Redesigning a minibinder against an ABC transporter domain-containing protein

The target is an ABC transporter domain-containing protein: MLETKNLGFWYQNQADTLFKEVNLQFEAGKMYAILGKSGSGKTTFLSLISALESPKEGEILYNTENLDKIGLTRFRRHHLAIVFQAYNLLTYMTAYQNVSSALDISGVKKENKRTFITESLKSVGITEDLCHKKVAQLSGGQQQRVAIVRAMITGADIIVADEPTGNLDAETGREMIALFEKIAHEQGKIVILVTHDSDIAKRSDVTYELKDKVFHVRS

The starting binder: MTAFERTLQGVALLASDLLTFILWYPRNFPGQPMSPRQQEVVRDYLEYIAEWWEKAERDLPEDLRRGGR

The predicted pose of the binder on its target:
């Protein structure tokens, strides 16, 4: 479980507090939405729970341990997968090669690496023939599915996505949200979607709306 | 695929991740200087690249290593 305890943050001046006394919980097997308008502080919140920024007050815990005690580099490398709105696939490489490189870098060992990679890609709708195409030949939705697998192939427990459908048409976006839902419910992952789209929030198991510096629970 | 090609792909992947973070930051935090923690994130990526290169260099055939003089 990932959780915040009395979390507070401001950039330069405490008088300009973005939020304070934030107490939220993110459980394995559930998909969460952090809903907020542009400039609300939702992306700042993403940076805090992703160990890209430090809280000014309070703490963030993963499985009851403070992130600083776990080690922030260790947390980012081994427990967390971040999917930015602009995915960073190596376009001259295949989907298979992108995922294989991430697995190699992670040091995670698999008895049958090829099968593990191809089955992981198949689980998100990237078939055997698609996985051997260069990323540039894939659709935007297919590329994002590859990016998710590449981010998750290390065995991360938490996936955080920043505006995951912002570059996608409505139908492709709905398919992508269904994929995140499957990752949460079927793989038992913590899934956190940071978005301004209330339709995404409606698909989530729990919605935390950031409005006027306060997080509100919505259904 | 050769060991050297895997090294290049790993370096390219980590560099692409670092670039993605560097480009994401000013888009989402305009006018904000990087905090000490955010500078540490950049350093962690650079160290990860170096760690990967060093690991892959140990696996290269001797004639491809610089110390093979």
């Amino acid at each position: 479980m990932l959780e915040t305890k009395n979390l507070g943050f401001w950039y330069q001046n405490q008088a300009d507090t973005l939020f304070k006394e934030v107490n939220l919980q993110f459980e394995a097997g559930k998909m969460y939405a952090i809903l907020g308008k542009s400039g609300s502080g939702k992306t700042t919140f993403l940076s805090l729970i992703s160990a890209l920024e430090s809280p000014k007050e309070g703490e963030i815990l993963y499985n009851t341990e403070n992130l600083d005690k776990i080690g922030l580099t260790r947390f980012r490398r081994h427990h967390l997968a971040i999917v930015f709105q602009a995915y960073n696939l190596l376009t001259y490489m295949t989907a298979y090669q992108n995922v294989s490189s991430a697995l190699d870098i992670s040091g995670v060992k698999k008895e049958n690496k090829r099968t593990f990679i191809t089955e992981s890609l198949k689980s998100v709708g990237i078939t055997e023939d698609l996985c051997h195409k260069k990323v540039a030949q894939l659709s935007g939705g297919q590329q994002q599915r590859v990016a998710i697998v590449r981010a998750m192939i290390t065995g991360a427990d938490i996936i955080v996505a920043d505006e995951p459908t912002g570059n996608l048409d409505a139908e492709t976006g709905r398919e992508m949200i269904a994929l995140f839902e499957k990752i949460a419910h079927e793989q038992g992952k913590i899934v956190i979607l940071v978005t301004h789209d209330s339709d995404i929030a409606k698909r989530s198991d729990v919605t935390y709306e950031l409005k006027d510096k306060v997080f509100h629970v919505r259904s | 695929m050769t060991a050297f090609e895997r090294t290049l792909q790993g370096v390219a992947l980590l560099a692409s991740d670092l670039l993605t973070f560097i480009l994401w930051y000013p888009r989402n935090f305009p006018g904000q200087p990087m905090s000490p923690r955010q500078q540490e994130v950049v350093r962690d990526y650079l160290e990860y690249i170096a760690e990967w290169w060093e690991k892959a260099e140990r696996d290269l055939p001797e004639d491809l290593r610089r110390g093979g003089r």

All structures and outcomes here come from computation, not laboratory measurement.

Under Q9Y+W24M+V41Y+W52V, the predicted interface becomes far weaker. In the starting binder, Trp24 nestles among the target's Thr43, Leu46, Leu52 and Phe84 and hydrogen-bonds to Asp162. Binder Gln9 meets target Met93, Val41 meets Leu52, and Trp52 meets Asp104 and Ile105. The variant cannot be placed reliably. Losing the tryptophans is a plausible cause, though no substitution is tested alone.

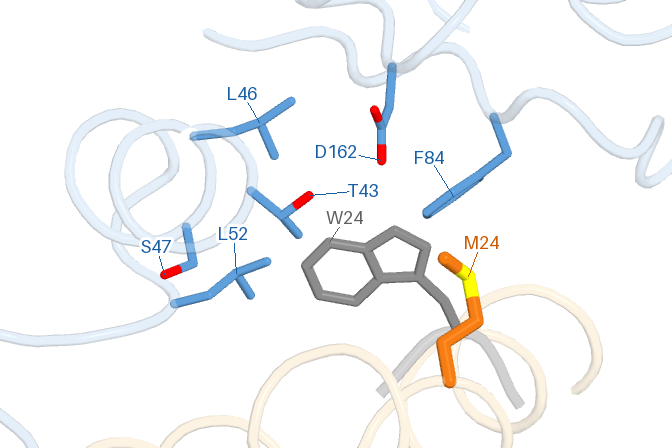
W24M near target Leu52, Phe84 and Asp162, with the old side chain gray, the new one orange and target residues blue. Only one of the repeated predictions is pictured each time, with dashes for its possible hydrogen bonds; the text counts only contacts that most of the models share.

For N28H+Q32M+Y48W, predicted affinity is about level. Each new side chain keeps its predecessor's partners: binder His28 touches target Thr43, Met32 touches Tyr11, and Trp48 touches Arg77 and Ile105. The starting binder remains the best design so far.

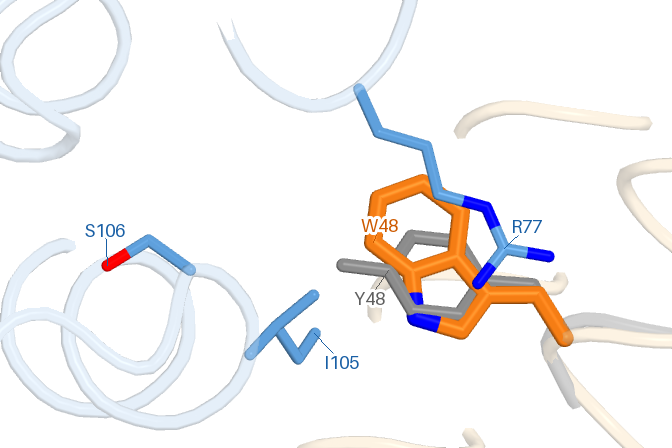
Y48W beside target Arg77 and Ile105.

Should the binder carry R37Q, its affinity is expected to rise. In the binder's second helix, Arg37 hydrogen-bonds to target Ser54 and forms a salt bridge with Asp68. Glutamine gives up both while staying against Glu53 and Leu72. The contacts don't explain the gain, though a neutral side chain may sit more comfortably near target Arg76. The substitution is kept.

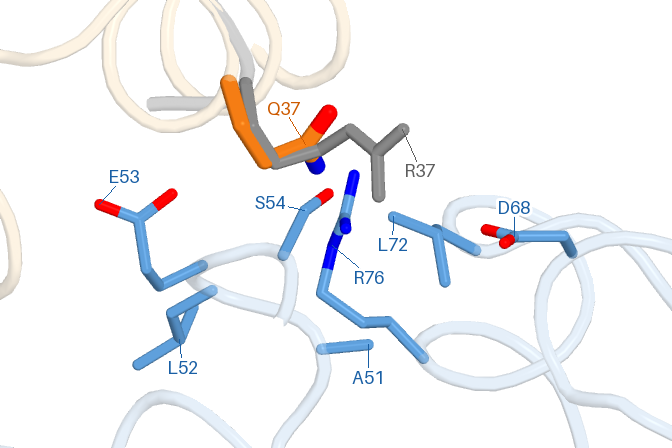
R37Q among target Glu53, Ser54, Asp68, Leu72 and Arg76.

M1E+Q9R+Y48Q makes for a stronger binder in the prediction. Where binder Gln9 meets only target Met93, the longer Arg9 also reaches Gln97 and hydrogen-bonds to Ser101. Binder Gln48 keeps target Arg77 but loses the tyrosine's contact with Ile105, and Glu1 just grazes Gln97. The arginine's reach may help, but the credit is shared, and all three carry forward.

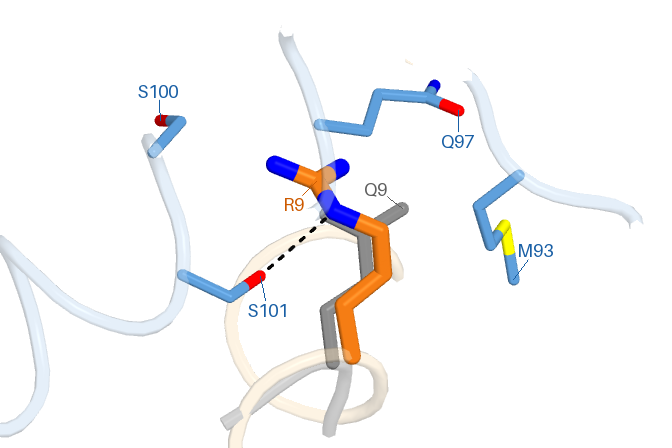
Q9R beside target Met93, Gln97 and Ser101.

If F4G were made, predicted binding would be essentially untouched. Neither phenylalanine nor glycine holds a steady target contact from this spot early in the binder's first helix, so Phe4 stays.

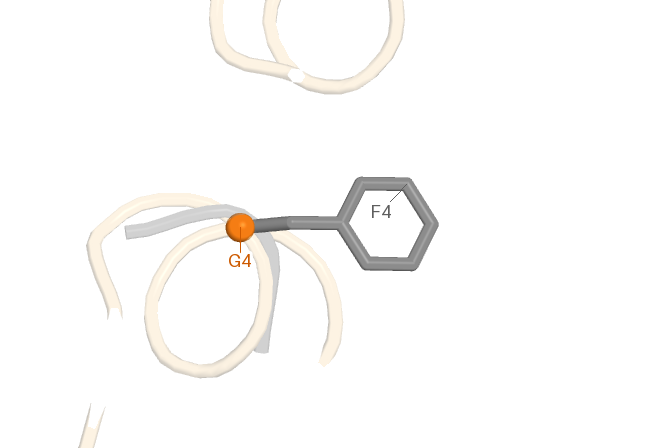
F4G, with no target residue close enough to draw.

The G10A+E57Q variant is predicted to be better able to bind. Binder Gly10 only brushes target Ser101 and Ile105, whereas alanine's methyl group rests on Ile105. Alanine also favors helices more than glycine does. Binder position 57 has no steady contact either way, making Ala10 the likelier contributor. Both join the best design so far.

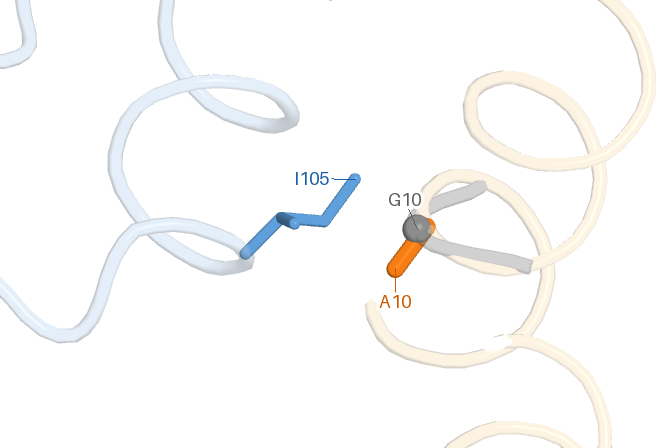
G10A next to target Ile105.

Under R9Q+Q32M+Q38E, the modelled interface is neither stronger nor weaker. Binder Gln9 keeps target Met93 and Gln97 but loses the arginine's hydrogen bonds, Met32 stays on target Tyr11, and Glu38 loses the glutamine's bond to target Glu53. New contacts from binder Tyr25 to target Tyr11 and Glu53 may compensate. Nothing is carried forward.

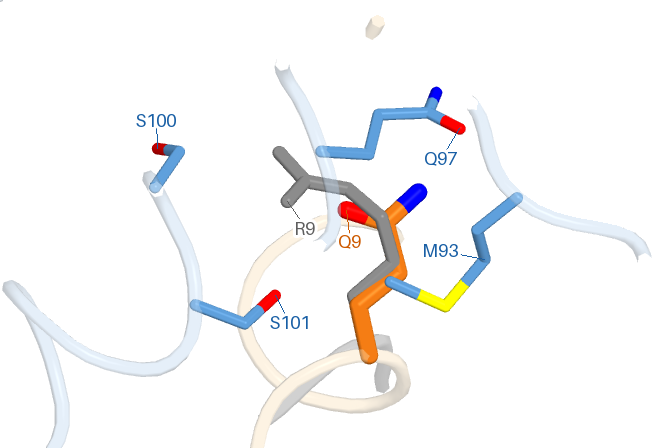
R9Q beside target Met93, Gln97 and Ser101.

With E1M+A10D+V41A+D44T, predicted affinity drops sharply, and no dependable binding position emerges. Binder Asp10 puts a charge where alanine meets the target's hydrophobic Ile105, Ala41 shortens the side chain touching target Leu52, and Thr44 cannot keep the aspartate's salt bridge to target Arg77. Any of these could hurt, while position 1 has little contact to lose. The set is dropped.

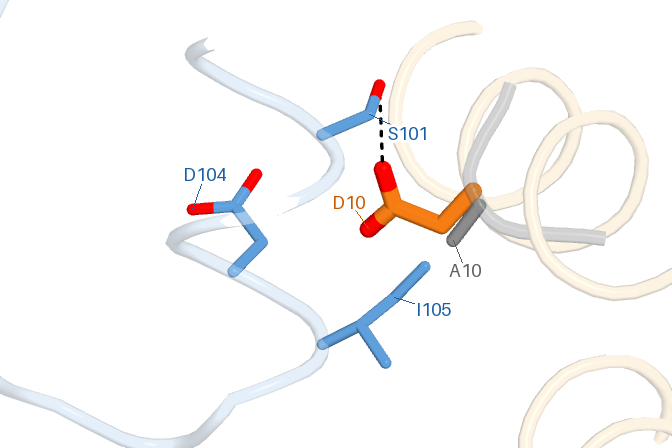
A10D near target Ser101, Asp104 and Ile105.

Should the binder take on T7S+Y25H+Q32R+D63E, its computed affinity rises. Arg32, in the loop between the binder's helices, lies against target Tyr11 as the glutamine does. The other positions have no steady target contact before or after. Arginine can stack well on aromatic rings, but the contacts leave this gain unexplained. All four are kept.

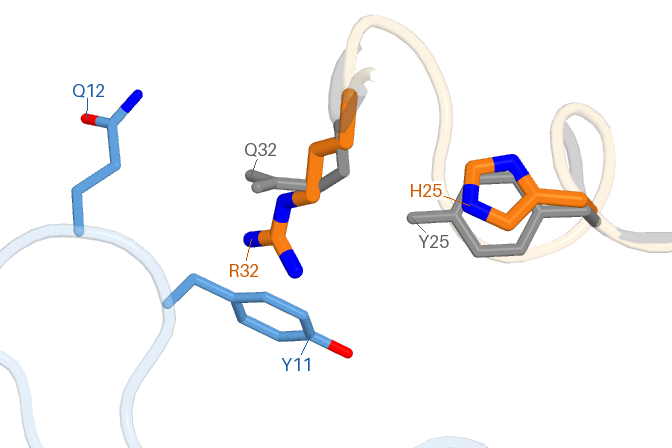
Q32R and Y25H near target Tyr11 and Gln12.

R6H+S16K+T20S+E40D leaves a weaker binder in the prediction. Binder His6 gains a hydrogen bond to target Asp104, and Lys16 presses against target Asn88 and Leu89. However, Ser20 keeps the threonine's bond to target Asn88 while losing Phe84, Asp40 loses a faint touch on Thr73 and Arg76, and binder Val41 slips off target Leu52. The lost hydrophobic contacts may outweigh the additions, and the design is set aside.

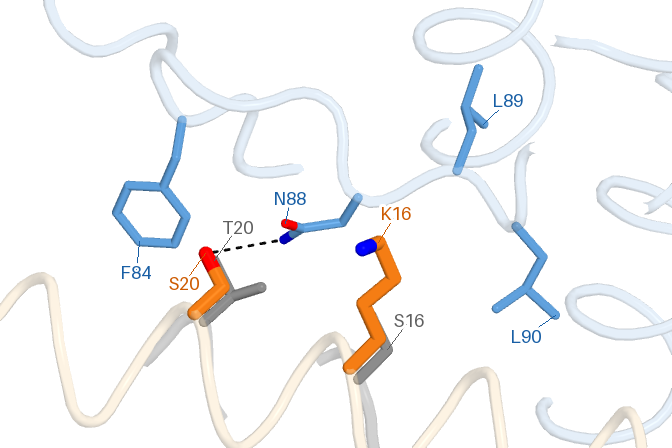
S16K and T20S beside target Phe84, Asn88, Leu89 and Leu90.

If P26A+G68I were made, modelled binding would stay about the same. Neither binder position, one in the first helix and one in the tail, steadily touches the target before or after. Neither substitution is kept.

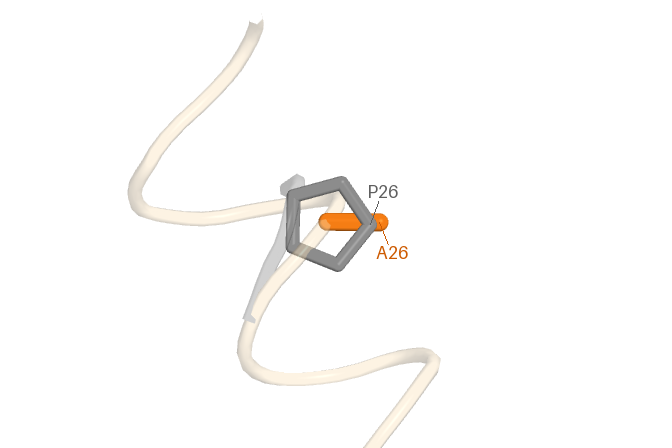
P26A, with no target residue near enough to draw.

The N28R+R32L+Q37A variant is predicted to be about as able to bind as the best design so far. Binder Arg28 keeps target Thr43 and adds a salt bridge to Asp162, but sits near the like-charged Lys42. Binder Leu32 stays on target Tyr11, and Ala37 trades the glutamine's contacts with target Ala51, Glu53 and Leu72 for Leu52. Gains and losses may cancel, and the set is not adopted.

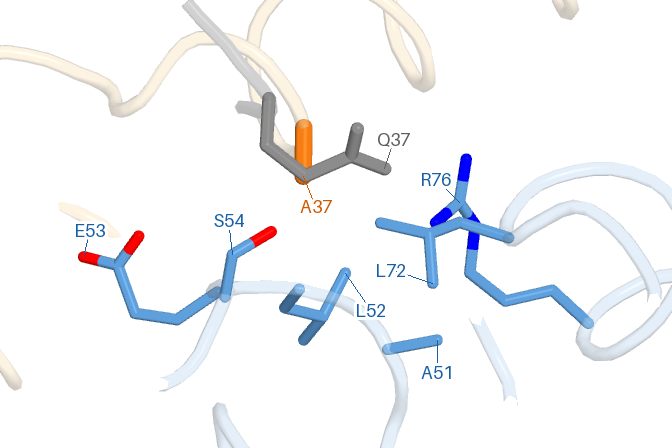
Q37A near target Ala51, Leu52, Glu53 and Leu72.

Under F21D+R32Y, the predicted interface becomes much weaker, with no trustworthy placement of the binder. Binder Phe21 normally covers target Leu52, a greasy surface ill suited to aspartate. Position 32 has accommodated varied side chains against target Tyr11, so F21D is the likelier culprit, although it is not isolated. Both are discarded.

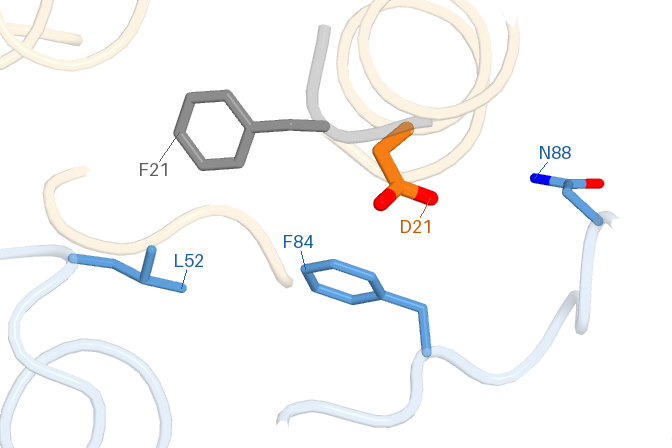
F21D laid onto the earlier design's pose, near target Leu52, Phe84 and Asn88.

For R6I+R9V+W24N+Q38F, predicted affinity falls steeply, and the complex is too uncertain to read new contacts from. Asparagine is probably too small and polar to replace binder Trp24 against target Leu46, Leu52 and Phe84. Binder Val9 also lacks the arginine's reach toward target Met93 and Gln97, while positions 6 and 38 have only light contacts to lose. None is kept.

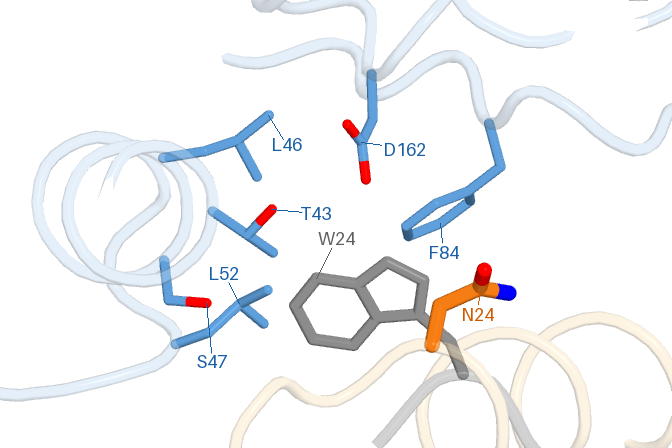
W24N among target Thr43, Leu46, Leu52, Phe84 and Asp162.

Should the binder carry P26A alone, its expected affinity holds steady. Neither proline nor alanine engages the target, and small contact shifts elsewhere appear to balance out. Pro26 stays.

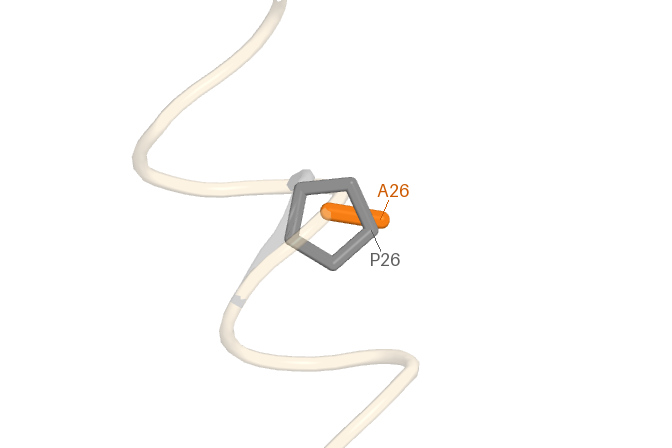
P26A, with no target residue within drawing distance.

The best design overall carries M1E+T7S+Q9R+G10A+Y25H+Q32R+R37Q+Y48Q+E57Q+D63E and is predicted to bind far better than the start, with a confidently modelled interface.

Its sequence: ETAFERSLRAVALLASDLLTFILWHPRNFPGRPMSPQQQEVVRDYLEQIAEWWEKAQRDLPEELRRGGR

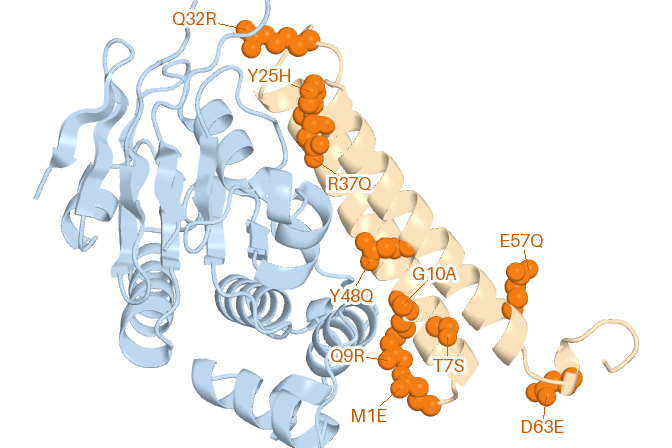
The final complex, with the target pale blue, the binder pale orange and side chains that differ from the start as orange spheres.

The predictions favor a hydrophobic face on the binder's first helix. Trp24 fills the site around target Leu46, Leu52 and Phe84 while bonding to Asp162, Phe21 covers Leu52, and Thr20 pairs a contact on Phe84 with a hydrogen bond to Asn88. Binder Ala10, Leu13 and Leu14, joined by Trp52 from the second helix, gather around target Ile105, and binder Val41 adds to the cover on Leu52.

Around that core, the predictions favor binder Asp44 opposite target Arg77, a long polar side chain at position 9 near target Met93 and Gln97, and glutamine over arginine at position 37, the only gain traced to a single substitution. Binder positions 28, 32 and 48 appear tolerant. Avoid replacing Trp24, resizing Val41 or putting a negative charge at 10 or 21: every design that does so fares far worse in the predictions, though always with other substitutions alongside.